A lone tyrosine stands out among the phenylalanines, leucines and isoleucines of this helical site on tropomyosin from Pediococcus. The binder is a three-helix minibinder of 75 residues, and every mutation is made in it. All structures and binding changes here are computed predictions, not measurements.

Target sequence: MAKKNKHRLLKLTFLSILGYHSGKYVLSHPNLLTSIQQSFKETIESIRQFSRATANLKKSTENLQQTISDSQPTLNAIQKDVDHFQYKLQPRLDRIEQLTQDINNQLDSVGNEKTNK

Starting binder and first lead: SNLSEEEEKEEAEELKIEVAQLIAMILQVKEEGGDDAEDKIDELLEIIGAQTGRLFELSKPKAIAVTILTAMALN

Structure prediction before any mutation:
């Protein structure tokens, strides 16, 4: 109920303002009627241009969505390859870390023996 | 900040174009329809009213033209 009353009030208020101001202005300034007619035509053209731009944007968005969908299997394959490489790489990194620790321990032991002896 | 006469003309043209875009949206909502169409049109009218009020201060011919077109779009 309140939303329907708001809808009617807004429409009646807008139409009342339109009728009063438009009529009063035209009657007071008849030499400006050509300016009103020109602005009317320009506004109609702006409305048409915006409607065409909106339709073109919608079509372009649909084309982009299709392109993304077509590219998704390739992106998924790349991610899978990255994950597989990381999976294979991690044990090698762990092994290198272990060997580095072993070498450092051996060097410390050798260094201590030389220093003590 | 005070606007020069040239800046007022530019603002009036921008407001006219903005109202034209809002009118186009009303026409699209009416064509699409739906349960929420009247709510969407009311929201657009509130914005149009504010911008048209400012436009009346800057250029009465432009304001009158967009007001007539808004009324036509509502019918």
């Amino acid at each position: 109920m309140a939303k329907k009353n708001k809808h009617r009030l807004l429409k009646l208020t807008f139409l009342s303002i339109l009728g009063y101001h438009s009529g009063k202005y035209v009657l007071s300034h008849p030499n400006l009627l050509t300016s009103i007619q020109q602005s009317f035509k320009e506004t109609i053209e702006s409305i048409r241009q915006f409607s065409r731009a909106t339709a073109n944007l919608k079509k372009s968005t649909e084309n982009l969505q299709q392109t993304i969908s077509d590219s998704q299997p390739t992106l998924n394959a790349i991610q899978k390859d990255v994950d597989h490489f990381q999976y294979k790489l991690q044990p090698r990194l762990d092994r290198i870390e272990q060997l580095t620790q072993d070498i450092n321990n051996q060097l410390d032991s050798v260094g201590n023996e030389k220093t003590n002896k | 900040s005070n606007l020069s006469e040239e800046e007022e003309k530019e603002e009036a043209e921008e407001l006219k174009i903005e109202v034209a875009q809002l009118i186009a949206m009303i026409l699209q909502v009416k064509e699409e329809g739906g349960d929420d169409a009247e709510d969407k049109i009311d929201e657009l009218l509130e914005i149009i009213g504010a911008q048209t009020g400012r436009l009346f201060e800057l250029s009465k011919p432009k304001a009158i033209a967009v007001t007539i077109l808004t009324a036509m779009a509502l019918n």

Q: Is the design with phenylalanine 56 to isoleucine, isoleucine 64 to glutamine and threonine 67 to tyrosine predicted to bind more strongly?

A: No, it appears to bind more weakly. In the current lead, Phe56 meets target His21, Ile64 meets target Ser22, Tyr25 and Ile36, and Thr67 meets target Phe14 and Leu18. The mutant cannot be placed reliably. Added polarity at 64 or bulk at 67 could be responsible.

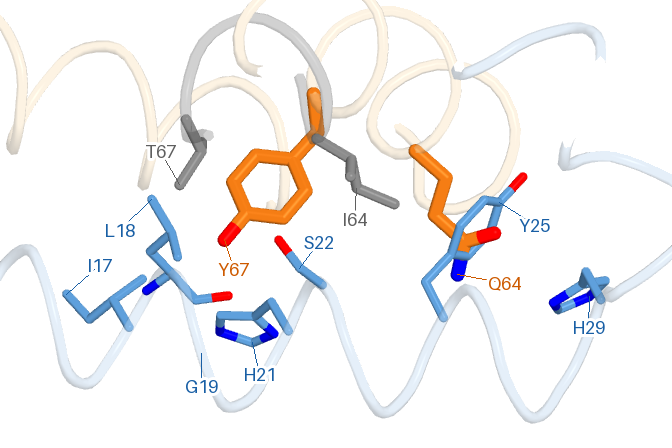
Threonine 67 to tyrosine and isoleucine 64 to glutamine, overlaid on the lead's pose near target Leu18, Ser22 and Tyr25, with old side chains gray, new ones orange and target residues blue. These views use one predicted model apiece and draw its polar contacts as dashes; the description keeps to bonds found in a majority of the models.

Q: Would alanine 24 to arginine, glutamine 28 to histidine and aspartate 39 to tyrosine make a stronger or weaker candidate?

A: Weaker, by prediction, with an uncertain pose. Binder Ala24 normally sits against target Phe50, while Gln28 lies at the interface's edge. Tyrosine cannot keep Asp39's salt bridge to target Lys3, though no single mutation can be blamed.

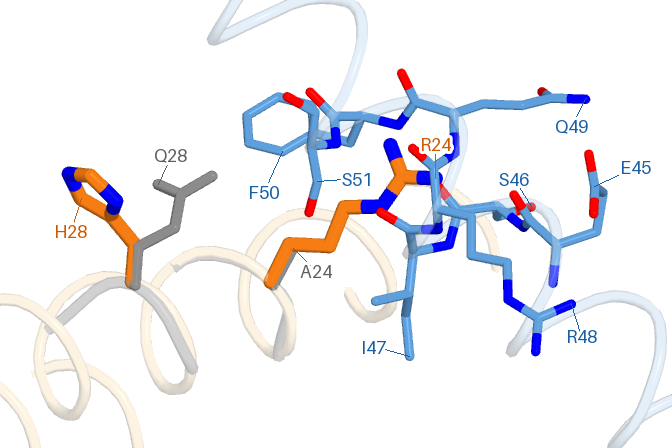
Alanine 24 to arginine and glutamine 28 to histidine, overlaid on the lead's pose near target Ile47, Phe50 and Ser51.

Q: Does leucine 69 to phenylalanine reduce predicted affinity?

A: Yes, it does. Leu69, on the binder's third helix, nestles among target Phe40, Thr43 and Ile44. The mutant has no dependable pose, suggesting that a larger, rigid ring fits this space poorly.

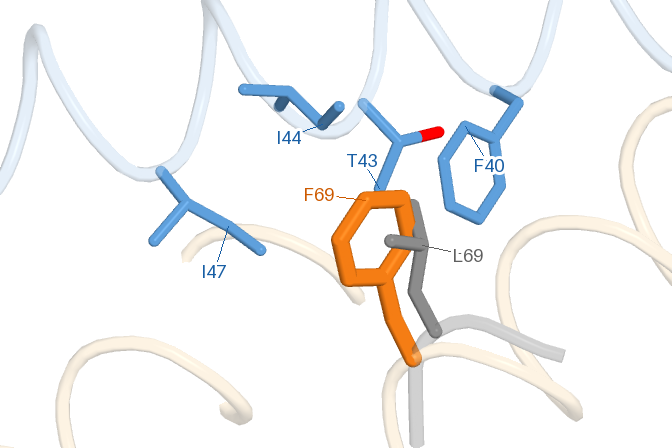
Leucine 69 to phenylalanine, beside target Phe40, Thr43 and Ile44.

Q: What is the verdict on glycine 49 to threonine?

A: Beneficial, by prediction, and it joins the lead. Gly49, on the binder's second helix, has no lasting target contact. Threonine only grazes target Phe14 and Leu18, but binder Leu45 now rests against target Leu10, Lys11 and Phe14. Replacing a flexible glycine may steady the helix.

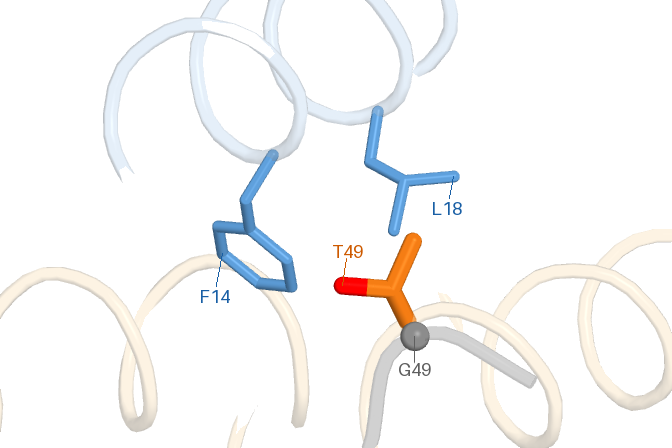
Glycine 49 to threonine, beside target Phe14 and Leu18.

Q: Does threonine 67 to leucine gain or lose affinity compared with the current lead?

A: It loses predicted affinity. This third-helix position keeps target Leu18 but exchanges Phe14 for Leu15, and the pose shifts. Binder Asp42 and Leu45 leave target Leu10, and Glu46 loses its salt bridge to target Lys6. A compact side chain seems to seat the binder better.

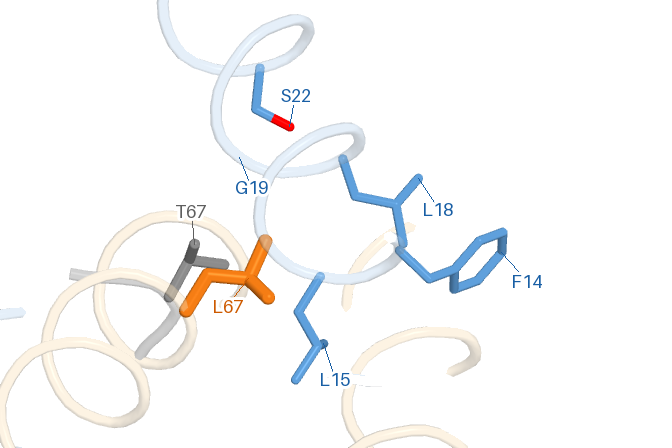
Threonine 67 to leucine, beside target Phe14, Leu15 and Leu18.

Q: How does the design with lysine 16 to arginine, lysine 60 to proline and methionine 72 to isoleucine bind?

A: More tightly than the current lead, in the model, so all three carry forward. Lys16 forms a salt bridge with target Glu42; arginine instead lies along that residue, hydrogen bonding to its backbone and to target Thr43 and Ser46. Pro60 keeps the contact with target Tyr25, which binder Phe56 now also reaches, while Ile72 gives up methionine's contact with target Phe40. Arginine's network is a plausible contributor, but its effect is not isolated.

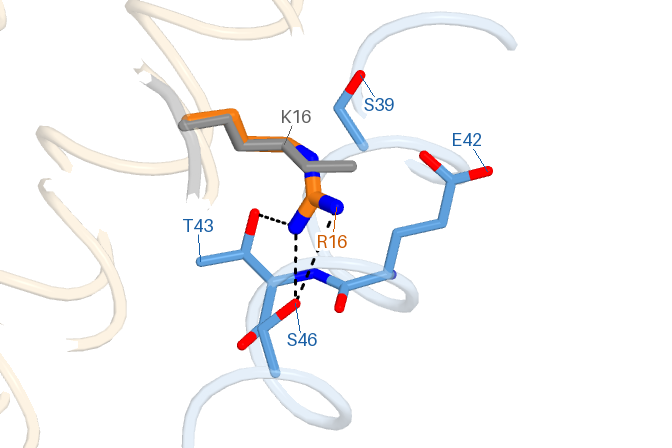
Lysine 16 to arginine, beside target Glu42, Thr43 and Ser46.

Q: Is alanine 24 to arginine, on its own, predicted to strengthen binding?

A: No, it appears to weaken it. Arginine reaches target Ile47 and Ser51 as well as Phe50, but binder Ala20 loses target Ser46 and binder Met25 loses Phe50. The long side chain may prop its first-helix neighbours away from the surface.

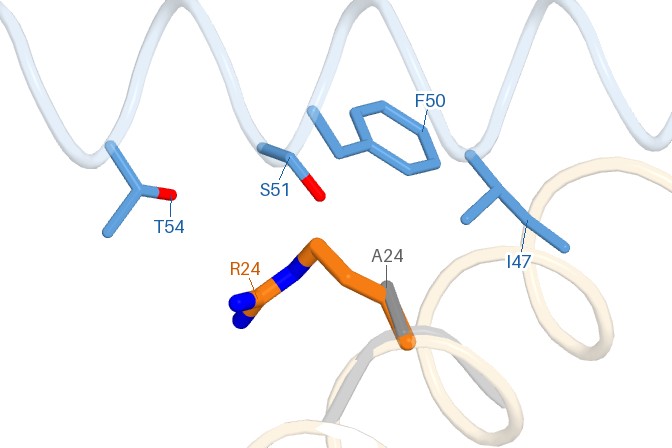
Alanine 24 to arginine, beside target Ile47, Phe50 and Ser51.

Q: Would glycine 53 to leucine make a stronger or weaker candidate?

A: Stronger, the prediction suggests, and it becomes the current lead. Where glycine offers no stable contact, leucine extends from the second helix onto target Ile17 and Leu18. It probably covers exposed hydrophobic surface, and it also favors a helix more than glycine does.

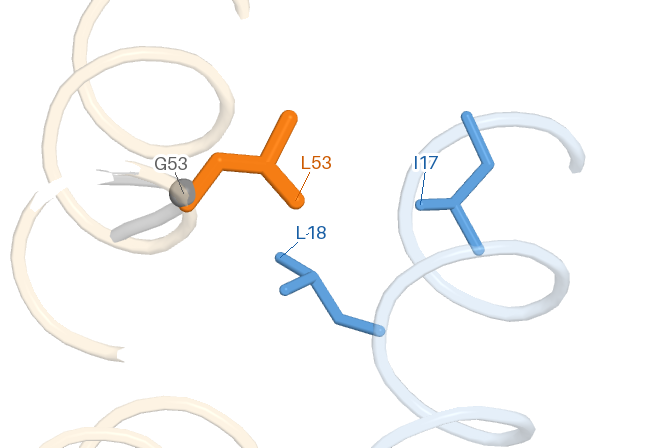
Glycine 53 to leucine, beside target Ile17 and Leu18.

Q: Do glutamate 38 to arginine, isoleucine 41 to methionine and leucine 53 to tyrosine reduce predicted affinity?

A: Yes, they do, though the contacts do not show why. Binder positions 38 and 41 still touch target His7, and Tyr53 still covers target Ile17 and Leu18. Arg38 also meets target Lys4, where like charges might repel.

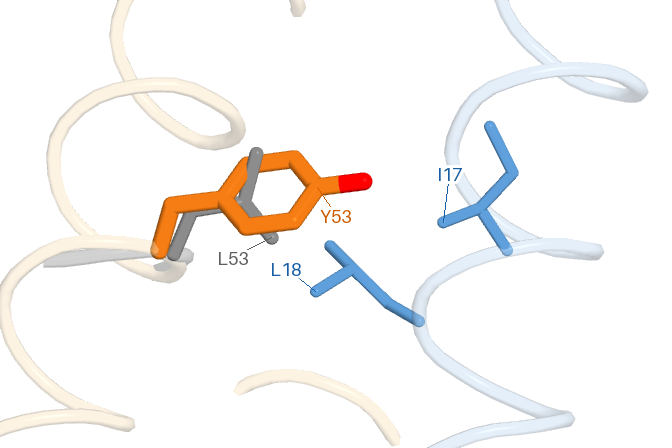
Leucine 53 to tyrosine, beside target Ile17 and Leu18.

Q: What is the verdict on alanine 65 to tyrosine?

A: Strongly detrimental to predicted binding. Ala65, on the binder's third helix, lies close against target Ser39 and Phe40. No trustworthy pose emerges with tyrosine, probably because its ring cannot fit where a methyl group sits.

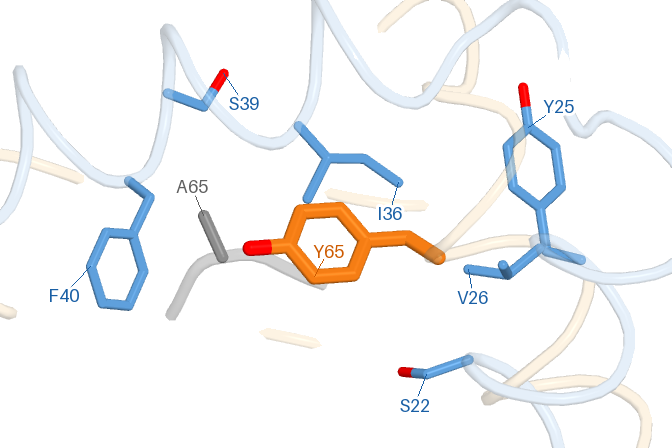
Alanine 65 to tyrosine, overlaid on the lead's pose near target Ile36, Ser39 and Phe40.

Q: How does the design with glutamine 21 to phenylalanine, methionine 25 to tryptophan and proline 61 to phenylalanine bind?

A: Far more weakly than the current lead, by prediction. Binder Gln21 and Met25 ordinarily touch target Phe50, and Pro61 tucks against target Tyr25, Ser35 and Ile36. The aromatic replacements may crowd either patch, but the pose is too uncertain to tell.

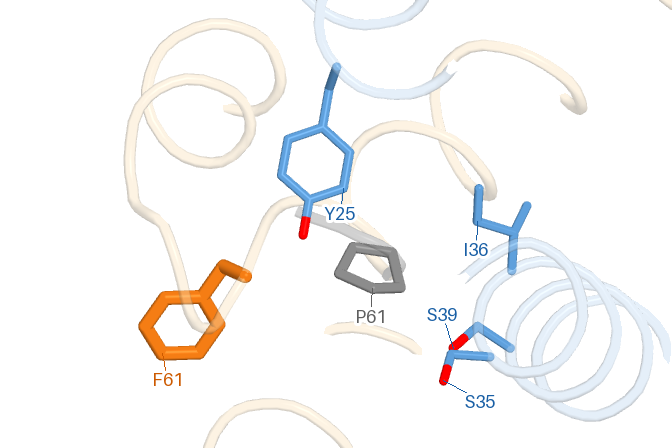
Proline 61 to phenylalanine, overlaid on the lead's pose near target Tyr25, Ser35 and Ile36.

Q: Does glutamate 57 to lysine gain or lose affinity?

A: Neither; predicted affinity is about the same, and the lead stands. Neither side chain at this second-helix position holds a target contact, which may explain why reversing the charge matters little.

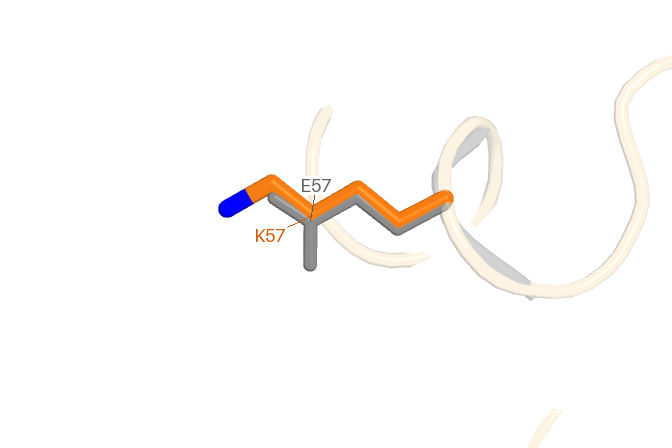
Glutamate 57 to lysine, with no target residue near enough to draw.

Q: Is the phenylalanine 56 to alanine design predicted to bind more strongly?

A: No, it appears to bind far more weakly. The ring spans target His21, Ser22 and Tyr25, and alanine keeps none of these contacts. Binder Ile41, Ile48 and Thr52 also lose target His7, Phe14 and Leu18, respectively, suggesting that Phe56 anchors much of the second helix.

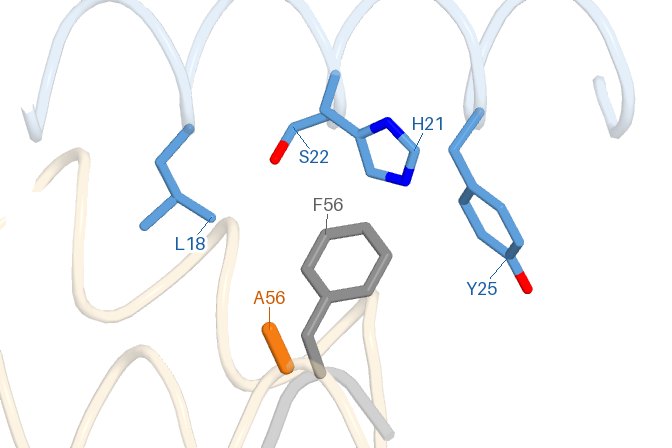
Phenylalanine 56 to alanine, beside target His21, Ser22 and Tyr25.

Q: Would glutamine 28 to glutamate make a stronger or weaker candidate?

A: Neither; it seems equivalent in the model and is not kept. Glutamine skims target Phe50, Ser51 and Thr54, and glutamate skims only Thr54. This edge of the first helix apparently contributes little.

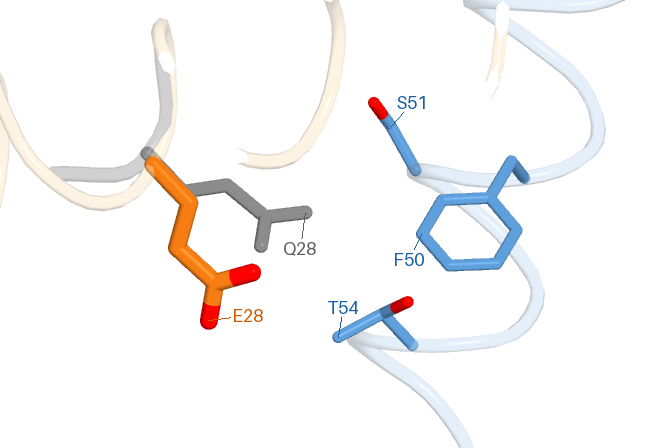
Glutamine 28 to glutamate, beside target Phe50, Ser51 and Thr54.

Q: Do arginine 16 to leucine, phenylalanine 56 to proline and isoleucine 68 to alanine reduce predicted affinity?

A: Yes, greatly, leaving no reliable pose. Leucine cannot reproduce arginine's hydrogen bonds to target Glu42, Thr43 and Ser46. Proline removes the ring at 56 and may distort the helix, while alanine offers target Phe40 less surface. Their separate shares are unknown.

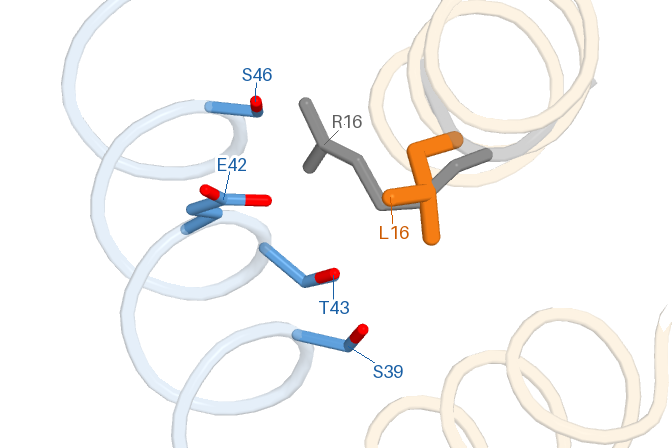
Arginine 16 to leucine, overlaid on the lead's pose near target Glu42, Thr43 and Ser46.

Q: How does the leucine 27 to phenylalanine design bind compared with the current lead?

A: About equally well, by prediction, so leucine stays. Leu27, on the binder's first helix, only brushes target Ile47, and phenylalanine finds no steady partner. There seems to be little contact to lose.

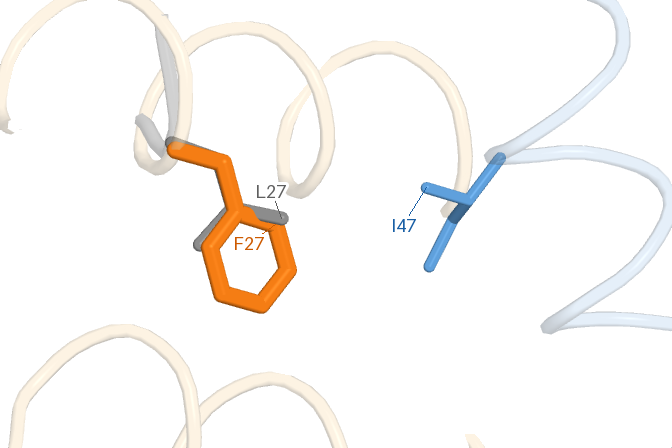
Leucine 27 to phenylalanine, beside target Ile47.

Q: What is the verdict on glutamate 38 to aspartate, proline 61 to threonine and isoleucine 68 to alanine?

A: Neutral in the model, and the lead is unchanged. Asp38 retains target His7, and Ala68 retains target Phe40. Thr61 keeps target Ser35 and Ile36 while trading Tyr25 for Leu32, and binder Ile64 gains target Val26. These compact replacements seem tolerable, at least together.

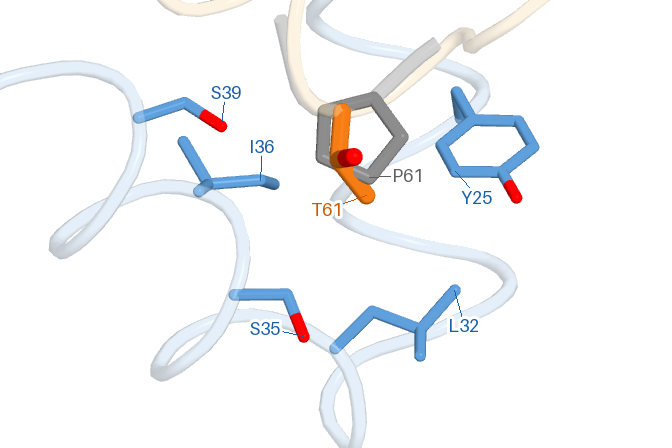
Proline 61 to threonine, beside target Tyr25, Leu32, Ser35 and Ile36.

Q: Does the design with isoleucine 48 to phenylalanine, threonine 52 to methionine and phenylalanine 56 to histidine gain or lose affinity?

A: It loses a great deal of predicted affinity. Positions 48 and 52 let go of target Phe14 and Leu18, and His56 merely grazes target Leu18 and Ser22. Although binder Pro61 gains target Leu32, Asp39's salt bridge to target Lys3 and Asp42's hydrogen bond to target His7 disappear. The second helix seems to loosen, and any of the mutations could contribute.

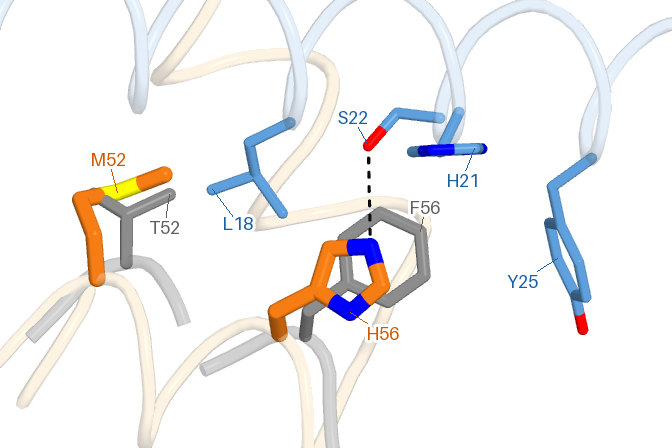
Phenylalanine 56 to histidine and threonine 52 to methionine, beside target Leu18, His21, Ser22 and Tyr25.

Q: Which design ranks highest overall?

A: The one combining glycine 49 to threonine, lysine 16 to arginine, lysine 60 to proline, methionine 72 to isoleucine and glycine 53 to leucine. Its interface is modelled with confidence, and its predicted binding is far better than the start's.

Its sequence: SNLSEEEEKEEAEELRIEVAQLIAMILQVKEEGGDDAEDKIDELLEIITAQTLRLFELSPPKAIAVTILTAIALN

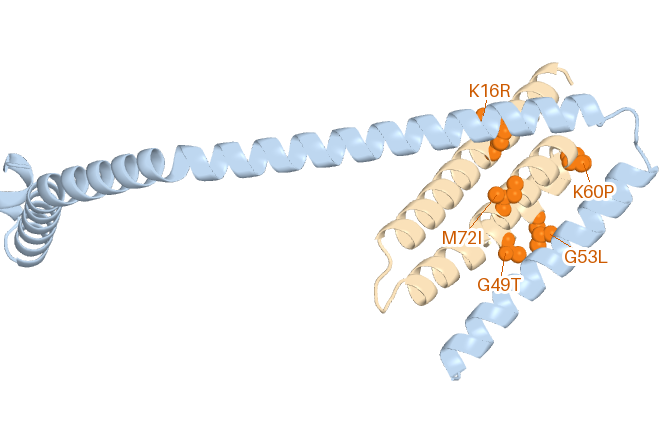
The whole final complex, with the target pale blue, the binder pale orange and side chains that differ from the start as orange spheres.

Q: What does this target want from a binder?

A: The predictions favor a hydrophobic strip along the second helix: Leu45 and Ile48 against target Phe14, Leu53 against target Ile17 and Leu18, and especially Phe56 against target His21, Ser22 and Tyr25. Threonine is preferred to glycine at 49. On the third helix, they favor aliphatic Ile64 and Leu69 near target Tyr25 and Phe40, with compact residues at 61, 65 and 67. The best design adds polar contacts, with Arg16 bonding to target Glu42, Thr43 and Ser46, and acidic residues at 39, 42 and 46 facing target Lys3, His7 and Lys6.

Binder positions 27, 28 and 57 tolerate the replacements tried. The predictions argue against removing the ring at 56 or enlarging the side chains at 24, 65, 67 and 69, where the fit already seems close.